Computational variants of a nanobody against a Burkholderia LysR substrate binding domain protein

The target is the LysR substrate binding domain protein from Burkholderia, which may be one domain of a longer chain.

Target sequence: MTVLYAHHRNYRSDASDLSIRFGTGDWPGYRCERLLPGAMTPMCSASFLERHGPFRTPADLAHAPLVHDEDRSAWVNWLQGAGVRHVSHAVGPMFEDGQLTLSAARADLGVALLRAPLVERELASGELVRLFDHVLDDGRDYYLCTREDTDLPDGAGRLAAWLRHMAAA

Starting nanobody, numbered sequentially from its first residue: EVQLVESGGGLVQPGGSLRLSCAASGGTFSDFSLGWFRQAPGKEREFVAAIWARNGSTAYADSVKGRFTISADNSKNTAYLQMNSLKPEDTAVYYCAKRVGRGERDWGQGTLVTVSS

Predicted structure:
Amino acid sequence: MTVLYAHHRNYRSDASDLSIRFGTGDWPGYRCERLLPGAMTPMCSASFLERHGPFRTPADLAHAPLVHDEDRSAWVNWLQGAGVRHVSHAVGPMFEDGQLTLSAARADLGVALLRAPLVERELASGELVRLFDHVLDDGRDYYLCTREDTDLPDGAGRLAAWLRHMAAA
Amino acid sequence: EVQLVESGGGLVQPGGSLRLSCAASGGTFSDFSLGWFRQAPGKEREFVAAIWARNGSTAYADSVKGRFTISADNSKNTAYLQMNSLKPEDTAVYYCAKRVGRGERDWGQGTLVTVSS
């Protein structure tokens, strides 16, 4: 049984029976069902909020230290979607690797747009906090994928059922 | 040393309300942030809400947003958690905690909240 978290192009050569993939849900040769949402929301560390808060409305974030990945448009889109006008000045440190935005937020460097499923433990412990309900939804989610042309082995089928149960909780 | 004492727990029907208190002694609220956490039977303790007394910031877990309100009265060294529209899944022992460092907290003894018809 092979279970992969596939975020990259190498999923095309993957022979795994069961995988979790991030994207729009259309991978040729696979039957995919949405498992977890991928939408992003602003989060920061407890320590950052102590020093730089309060953030009472989305407009307060337009002037806060913001952590960017290589796509600076995410913060512009989030702020505009939350009703904040004139967001052309959304500047701040940029990280070319999206994994670094989580590390930057945990290191008190700024507010980051993060996907709740990837930081569930940090949210539960209070290390990170969500600042607003408004999300940036770019249509990408986490999908549970199986090969269309095969039956799952018993172990993979039980794992899939367990994953569906955990995701619904 | 700062000591935290929770009170206000009890049995309440679904849809009801309770107000929890966390009284601090041996220090002042203006010097720290205070959070509420809860632990349901068989589950890990989880974050509920926090208030940063210095700047008035608050944060809430998604499961309680819109229903719970955290506040503080610095003159009484007391934080409050107003819990409205209570549901059976809110049943837990509720703890208040003071942050003392990276990942470390001082915990109160807890107060039991039971939401049942």

All structures, gains, losses and neutral results described here are computational estimates, not measurements.

The first variant, N55Q + S57D + R105N, was predicted to impair binding severely, so the starting design remained the working design. In CDR2, the N55 side chain had hydrogen-bonded to the backbone of target L49 and E50, while S57 rested on target L49 and P54. In CDR3, R105 had hydrogen-bonded to the backbone of target S125. The model could not place the variant reliably, so its new contacts are unknown. One possible reason is that D57 put a charge where a small, neutral side chain had fitted.

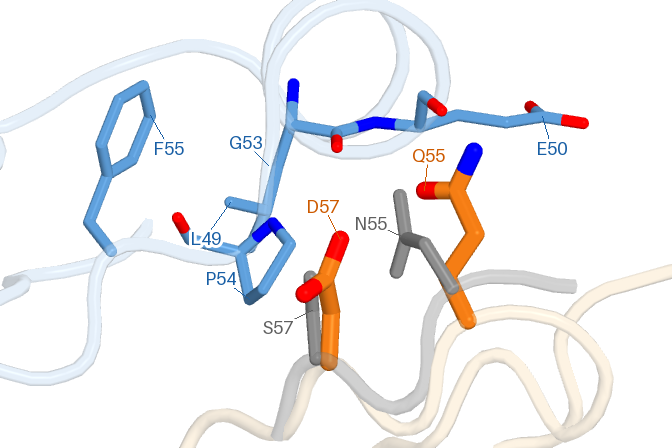
N55Q and S57D near target L49, E50, G53 and P54, with the old side chains in gray, the new ones in orange and the target's residues in blue, laid onto the earlier design's pose. The close-ups each come from a single predicted structure, whose polar contacts are dashed; the description keeps to bonds found in a majority of the models.

N55Y + S57Y + R99Q followed, and it underperformed the working design in silico by a wide margin. R99, in CDR3, had hydrogen-bonded to target S47 and formed a salt bridge with target E50. Glutamine is neutral and cannot keep that charge pairing, which may have contributed. The two CDR2 tyrosines are also much larger than the residues they replaced, but with no dependable pose the three effects cannot be separated.

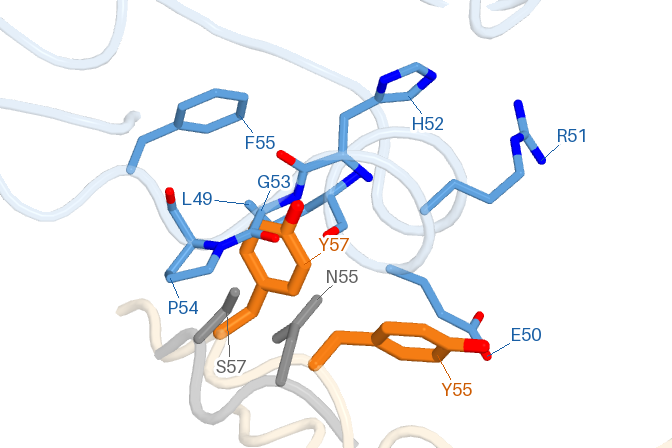
S57Y and N55Y near target L49, E50, G53 and P54, laid onto the earlier design's pose.

The next variant combined G56Y + R99T + R105H, and its predicted affinity decreased sharply. G56, in CDR2, had made only slight contact with target R56, whereas R99 and R105 had supplied the polar contacts to S47, E50 and S125. Threonine has no charge to pair with E50, a plausible part of the loss. The variant's own contacts could not be resolved.

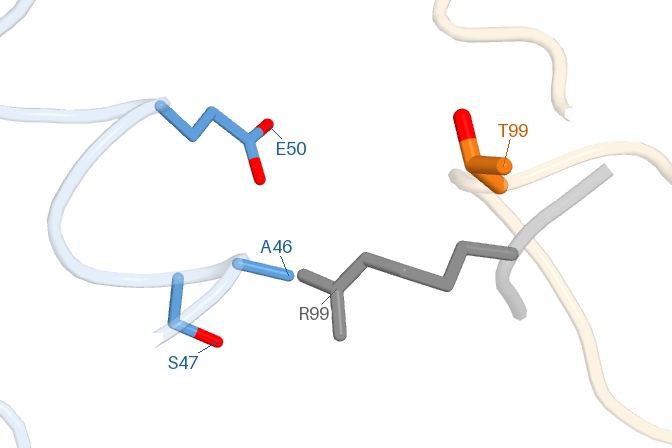
R99T near target A46, S47 and E50, laid onto the earlier design's pose.

W52V + S57W + R105Y was predicted to be strongly harmful. W52, in CDR2, had lain against target A46, L49 and E50, and its side chain had hydrogen-bonded to the backbone of A46. Valine is smaller and has no side-chain group for that hydrogen bond, which may explain some of the damage. No trustworthy placement was obtained, and the share due to W57 or Y105 is unknown.

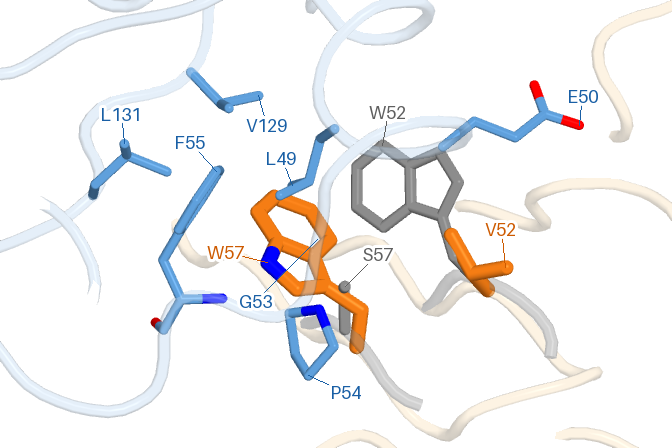
S57W and W52V near target L49, E50, P54 and V129, laid onto the earlier design's pose.

With N55P + G56W + S57Y, three neighboring CDR2 residues changed at once, and binding was predicted to be greatly impaired. The proline side chain cannot hydrogen-bond as N55 had done with the backbone of target L49 and E50, a likely contributor. Tryptophan and tyrosine also added bulk beside it, but the model gave no firm position for any of the three.

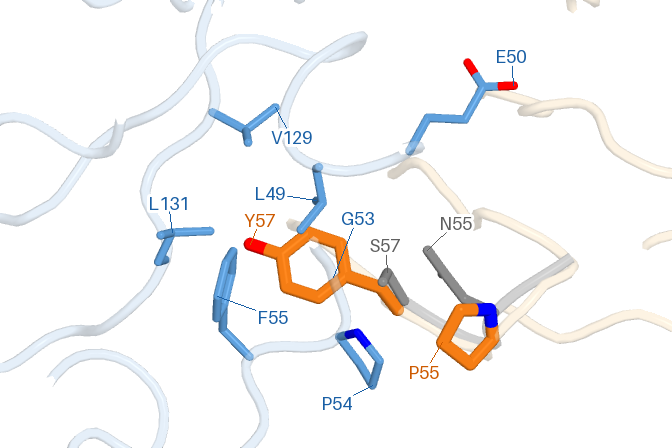
S57Y and N55P near target L49, E50, G53 and P54, laid onto the earlier design's pose.

F32E + A53I + T58I was predicted to improve binding. It became the working design, and all three substitutions were carried forward. F32 is in CDR1, and A53 and T58 are in CDR2. None of them had a lasting contact with the target, and neither did their replacements. The direct contacts therefore do not explain the gain, and it cannot be assigned to any one of the three.

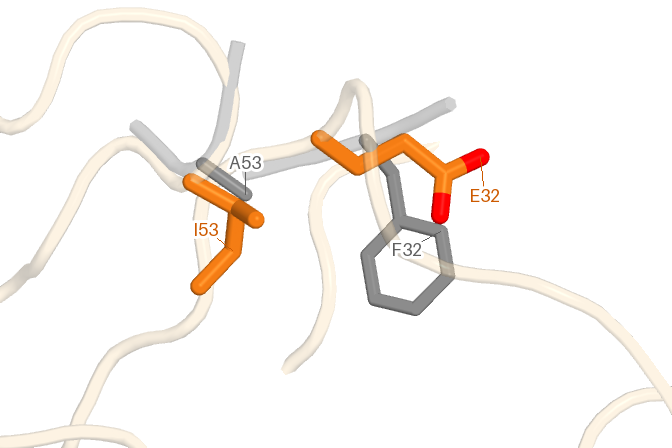
F32E and A53I, with no target residue close enough to be drawn.

On this new background, R54Y + N55K was predicted to be very harmful. R54 had only grazed target E50, but N55 now hydrogen-bonded to the backbone of target L49, E50 and G53 and lay against G53 and P54. Lysine is longer than asparagine and charged, so it may not have fitted the same space. The modelled position was too uncertain to show what replaced those contacts.

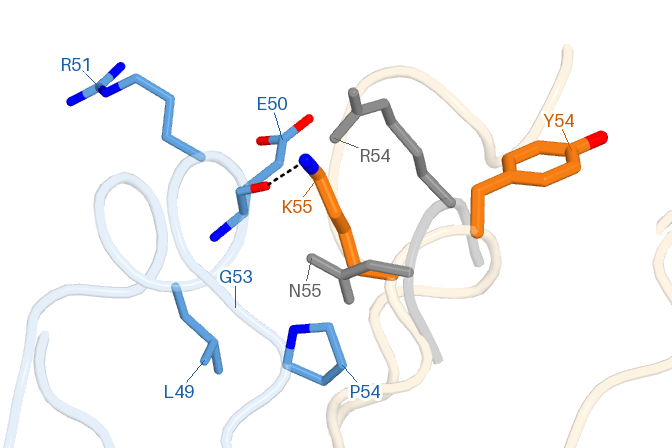
N55K and R54Y near target L49, E50, G53 and P54.

W52L + R102E + R105S also underperformed in silico, again by a large margin. In the working design, CDR3 residue R102 hydrogen-bonded to the backbone of target R106 and formed a salt bridge with target D108. Glutamate reverses the charge and would be expected to repel D108. Leucine also gave up the aromatic ring of W52, so the loss cannot be pinned on one position, and the pose itself was unreliable.

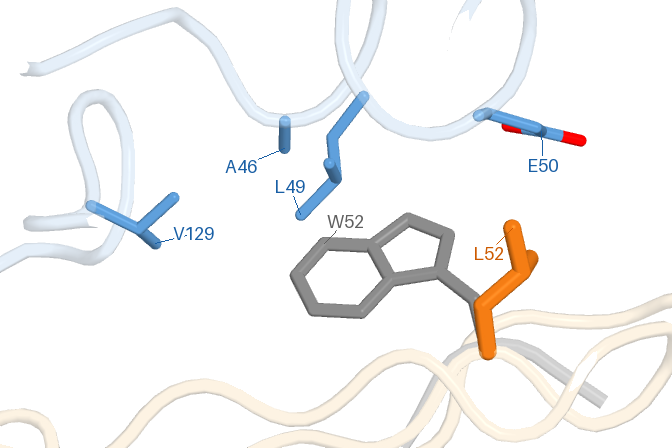
W52L near target A46, L49, E50 and V129, laid onto the earlier design's pose.

The variant D31Y + S57N + A59E showed a large decrease in predicted affinity. D31, in CDR1, had lightly touched target E50, and A59, in CDR2, had sat against target V129. Placing a charged glutamate against that nonpolar valine is a reasonable suspect. The variant could not be positioned with confidence, so the parts played by Y31 and N57 remain open.

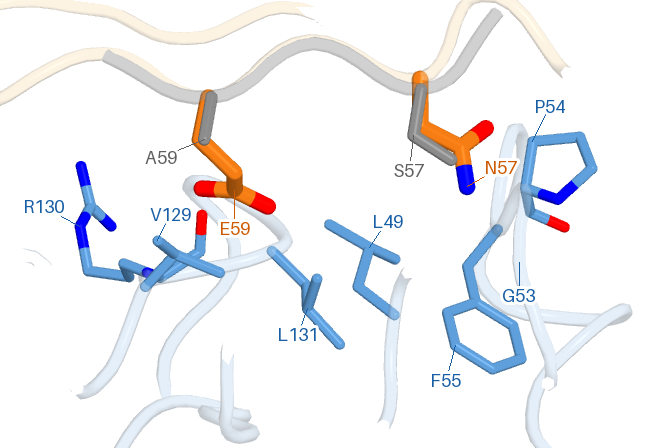
S57N and A59E near target L49, P54, V129 and R130, laid onto the earlier design's pose.

S57G + R99Y + R105T was likewise predicted to impair binding heavily. R99 now rested on target A46 and hydrogen-bonded to S47, while S57 still lay against L49 and P54. Glycine has no side chain with which to make the S57 contact, which may have mattered. Y99 and T105 changed at the same time, and none of the new contacts could be determined.

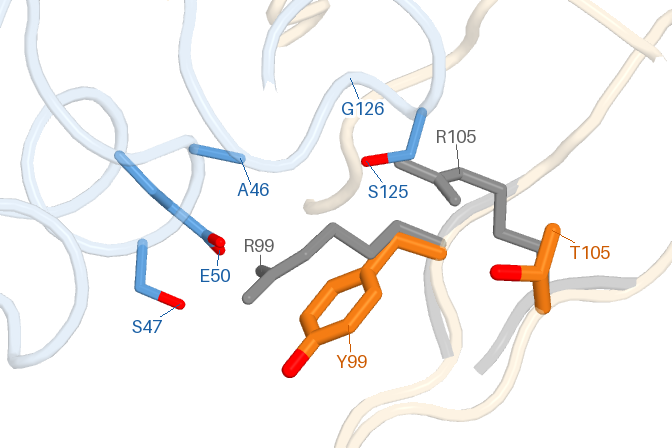
R99Y and R105T near target A46, S47, E50 and S125, laid onto the earlier design's pose.

For D31E + W52S + R99S, the predicted outcome was again far worse, and here the nanobody was modelled in a different place on the target. S52 hydrogen-bonded to target E96, S99 only brushed D97, and E31 had no stable contact. The working design's contacts from W52 to A46, L49 and E50, and from R99 to A46 and S47, were gone. Serine is much smaller than tryptophan or arginine, so too little side chain may have remained to hold the original site.

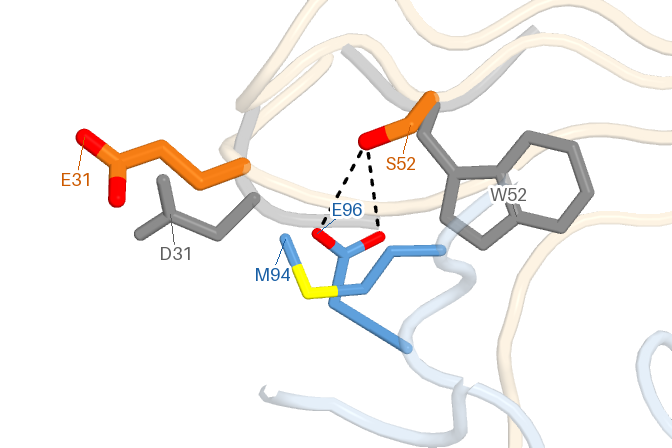
W52S and D31E near target M94 and E96, with the old binder laid onto the new pose.

R54N + N55L + R105P was predicted to be strongly harmful. Leucine is nonpolar and cannot replace the hydrogen bonds from the N55 side chain to the backbone of target L49, E50 and G53. That may account for part of the result, although R105 also lost its side-chain link to the backbone of S125. The model offered no settled arrangement for the variant.

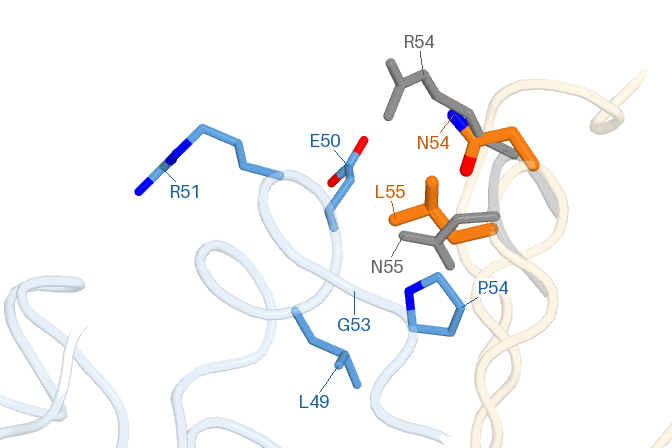
N55L and R54N near target L49, E50, G53 and P54, laid onto the earlier design's pose.

N55I + G56Y fared no better: its predicted affinity fell steeply. Isoleucine, like leucine, has no polar side-chain group to take over the N55 hydrogen bonds. Y56 replaced a glycine that had only skimmed target R56, and its effect cannot be separated. The resulting contacts were not reliably modelled.

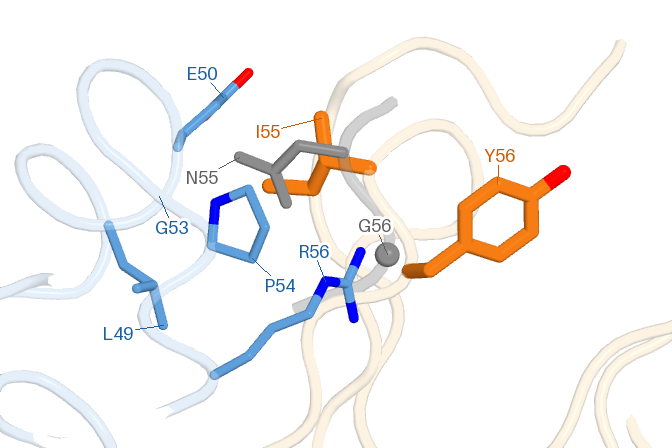
N55I and G56Y near target L49, E50, P54 and R56, laid onto the earlier design's pose.

R54L + N55D was predicted to impair binding by a large amount. Aspartate is close to asparagine in size but carries a negative charge, which may be unfavorable beside target E50. Leucine also removed the positive charge of R54 from the same area. No dependable pose was available to test either idea.

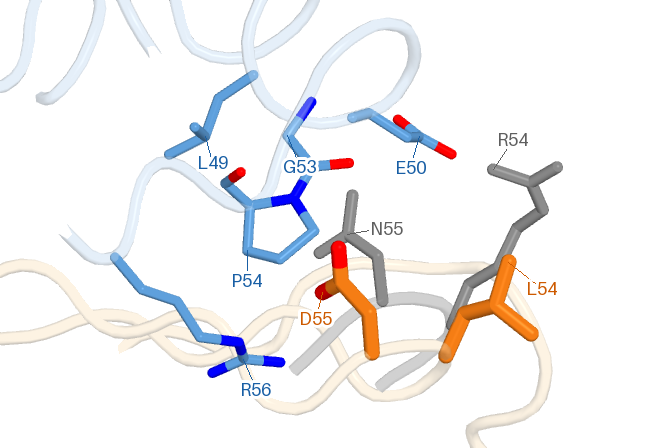
N55D and R54L near target L49, E50, G53 and P54, laid onto the earlier design's pose.

D31G + R105Y outperformed the working design in silico and replaced it, so both substitutions were carried forward. G31 made no lasting contact, and Y105 only lightly touched target S125 and G126, in place of the R105 hydrogen bond to the S125 backbone. Elsewhere, binder E32 came to rest on target E50 and binder F37 on S125. Removing the negative charge of D31 from near E50 may have helped, but the two substitutions were not tested separately.

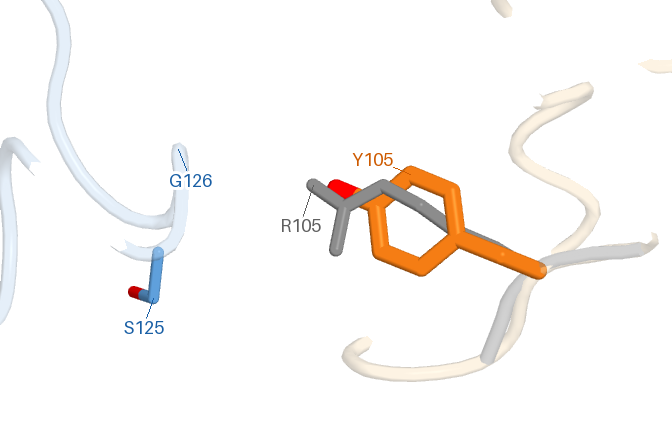
R105Y near target S125 and G126.

R54Q + S57G was predicted to be severely harmful. In the new working design, R54 formed a salt bridge with target E50, and S57 lay against L49 and P54. Q54 had no stable contact, and G57 only just reached P54. Glutamine is neutral and cannot form the salt bridge, a probable contributor alongside the lost serine side chain.

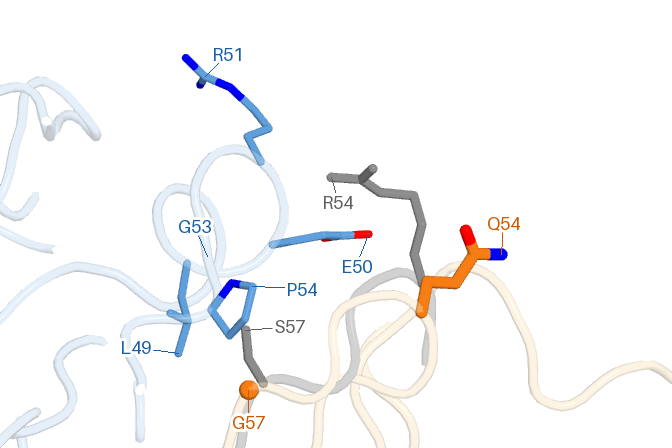
S57G and R54Q near target L49, E50, G53 and P54.

The best design was therefore the starting nanobody with D31G + F32E + A53I + T58I + R105Y, and it was predicted to outperform the starting design by a wide margin.

Final sequence: EVQLVESGGGLVQPGGSLRLSCAASGGTFSGESLGWFRQAPGKEREFVAAIWIRNGSIAYADSVKGRFTISADNSKNTAYLQMNSLKPEDTAVYYCAKRVGRGEYDWGQGTLVTVSS

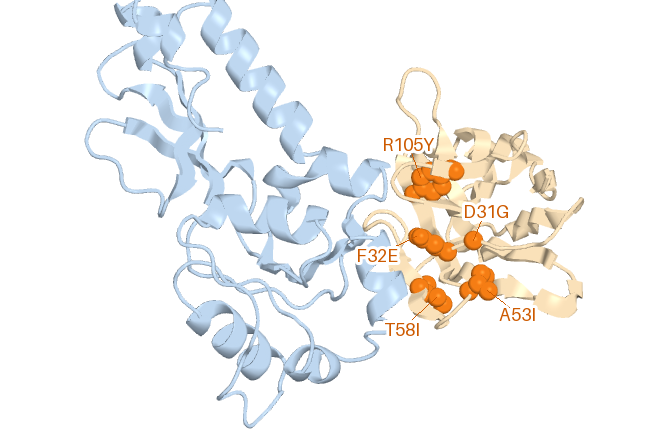
The whole final complex, with the target in pale blue, the binder in pale orange and the side chains that differ from the start as orange spheres.

The predictions favor a binder that keeps a compact, mostly polar CDR2 against the target's L49 to P54 stretch. At position 55, asparagine hydrogen-bonds to the backbone of L49, E50 and G53. Every variant that replaced it, whether with a longer, nonpolar, charged or cyclic side chain, did much worse, though always alongside other changes. Position 57 appears to suit a small serine: larger, charged and absent side chains all featured in failed combinations. At position 52, tryptophan covers A46, L49 and E50, and valine, leucine and serine each appeared in variants with large predicted losses.

Charge matching matters as well. In the final model, R54 pairs with target E50, R102 with D108, D62 with R130 and K65 with D133. Positive side chains are favored at 54 and 102, where the replacements tried were harmful in combination; D62 and K65 were never varied. R99, which contacts A46 and S47, also seems worth keeping. Near V129, a small nonpolar residue such as A59 looks preferable to an acidic one, and F47, also untested, adds contacts with A124, G126 and V129.

Position 105 is more permissive, since tyrosine was accepted there together with D31G, even though it had appeared in an earlier failed combination. The gains from E32, I53 and I58 are best treated as a set, as are those from G31 and Y105. What the predictions advise against is removing several of these anchoring contacts at once, adding bulk at 55 to 57, or placing negative charge beside E50 or D108 without testing it alone.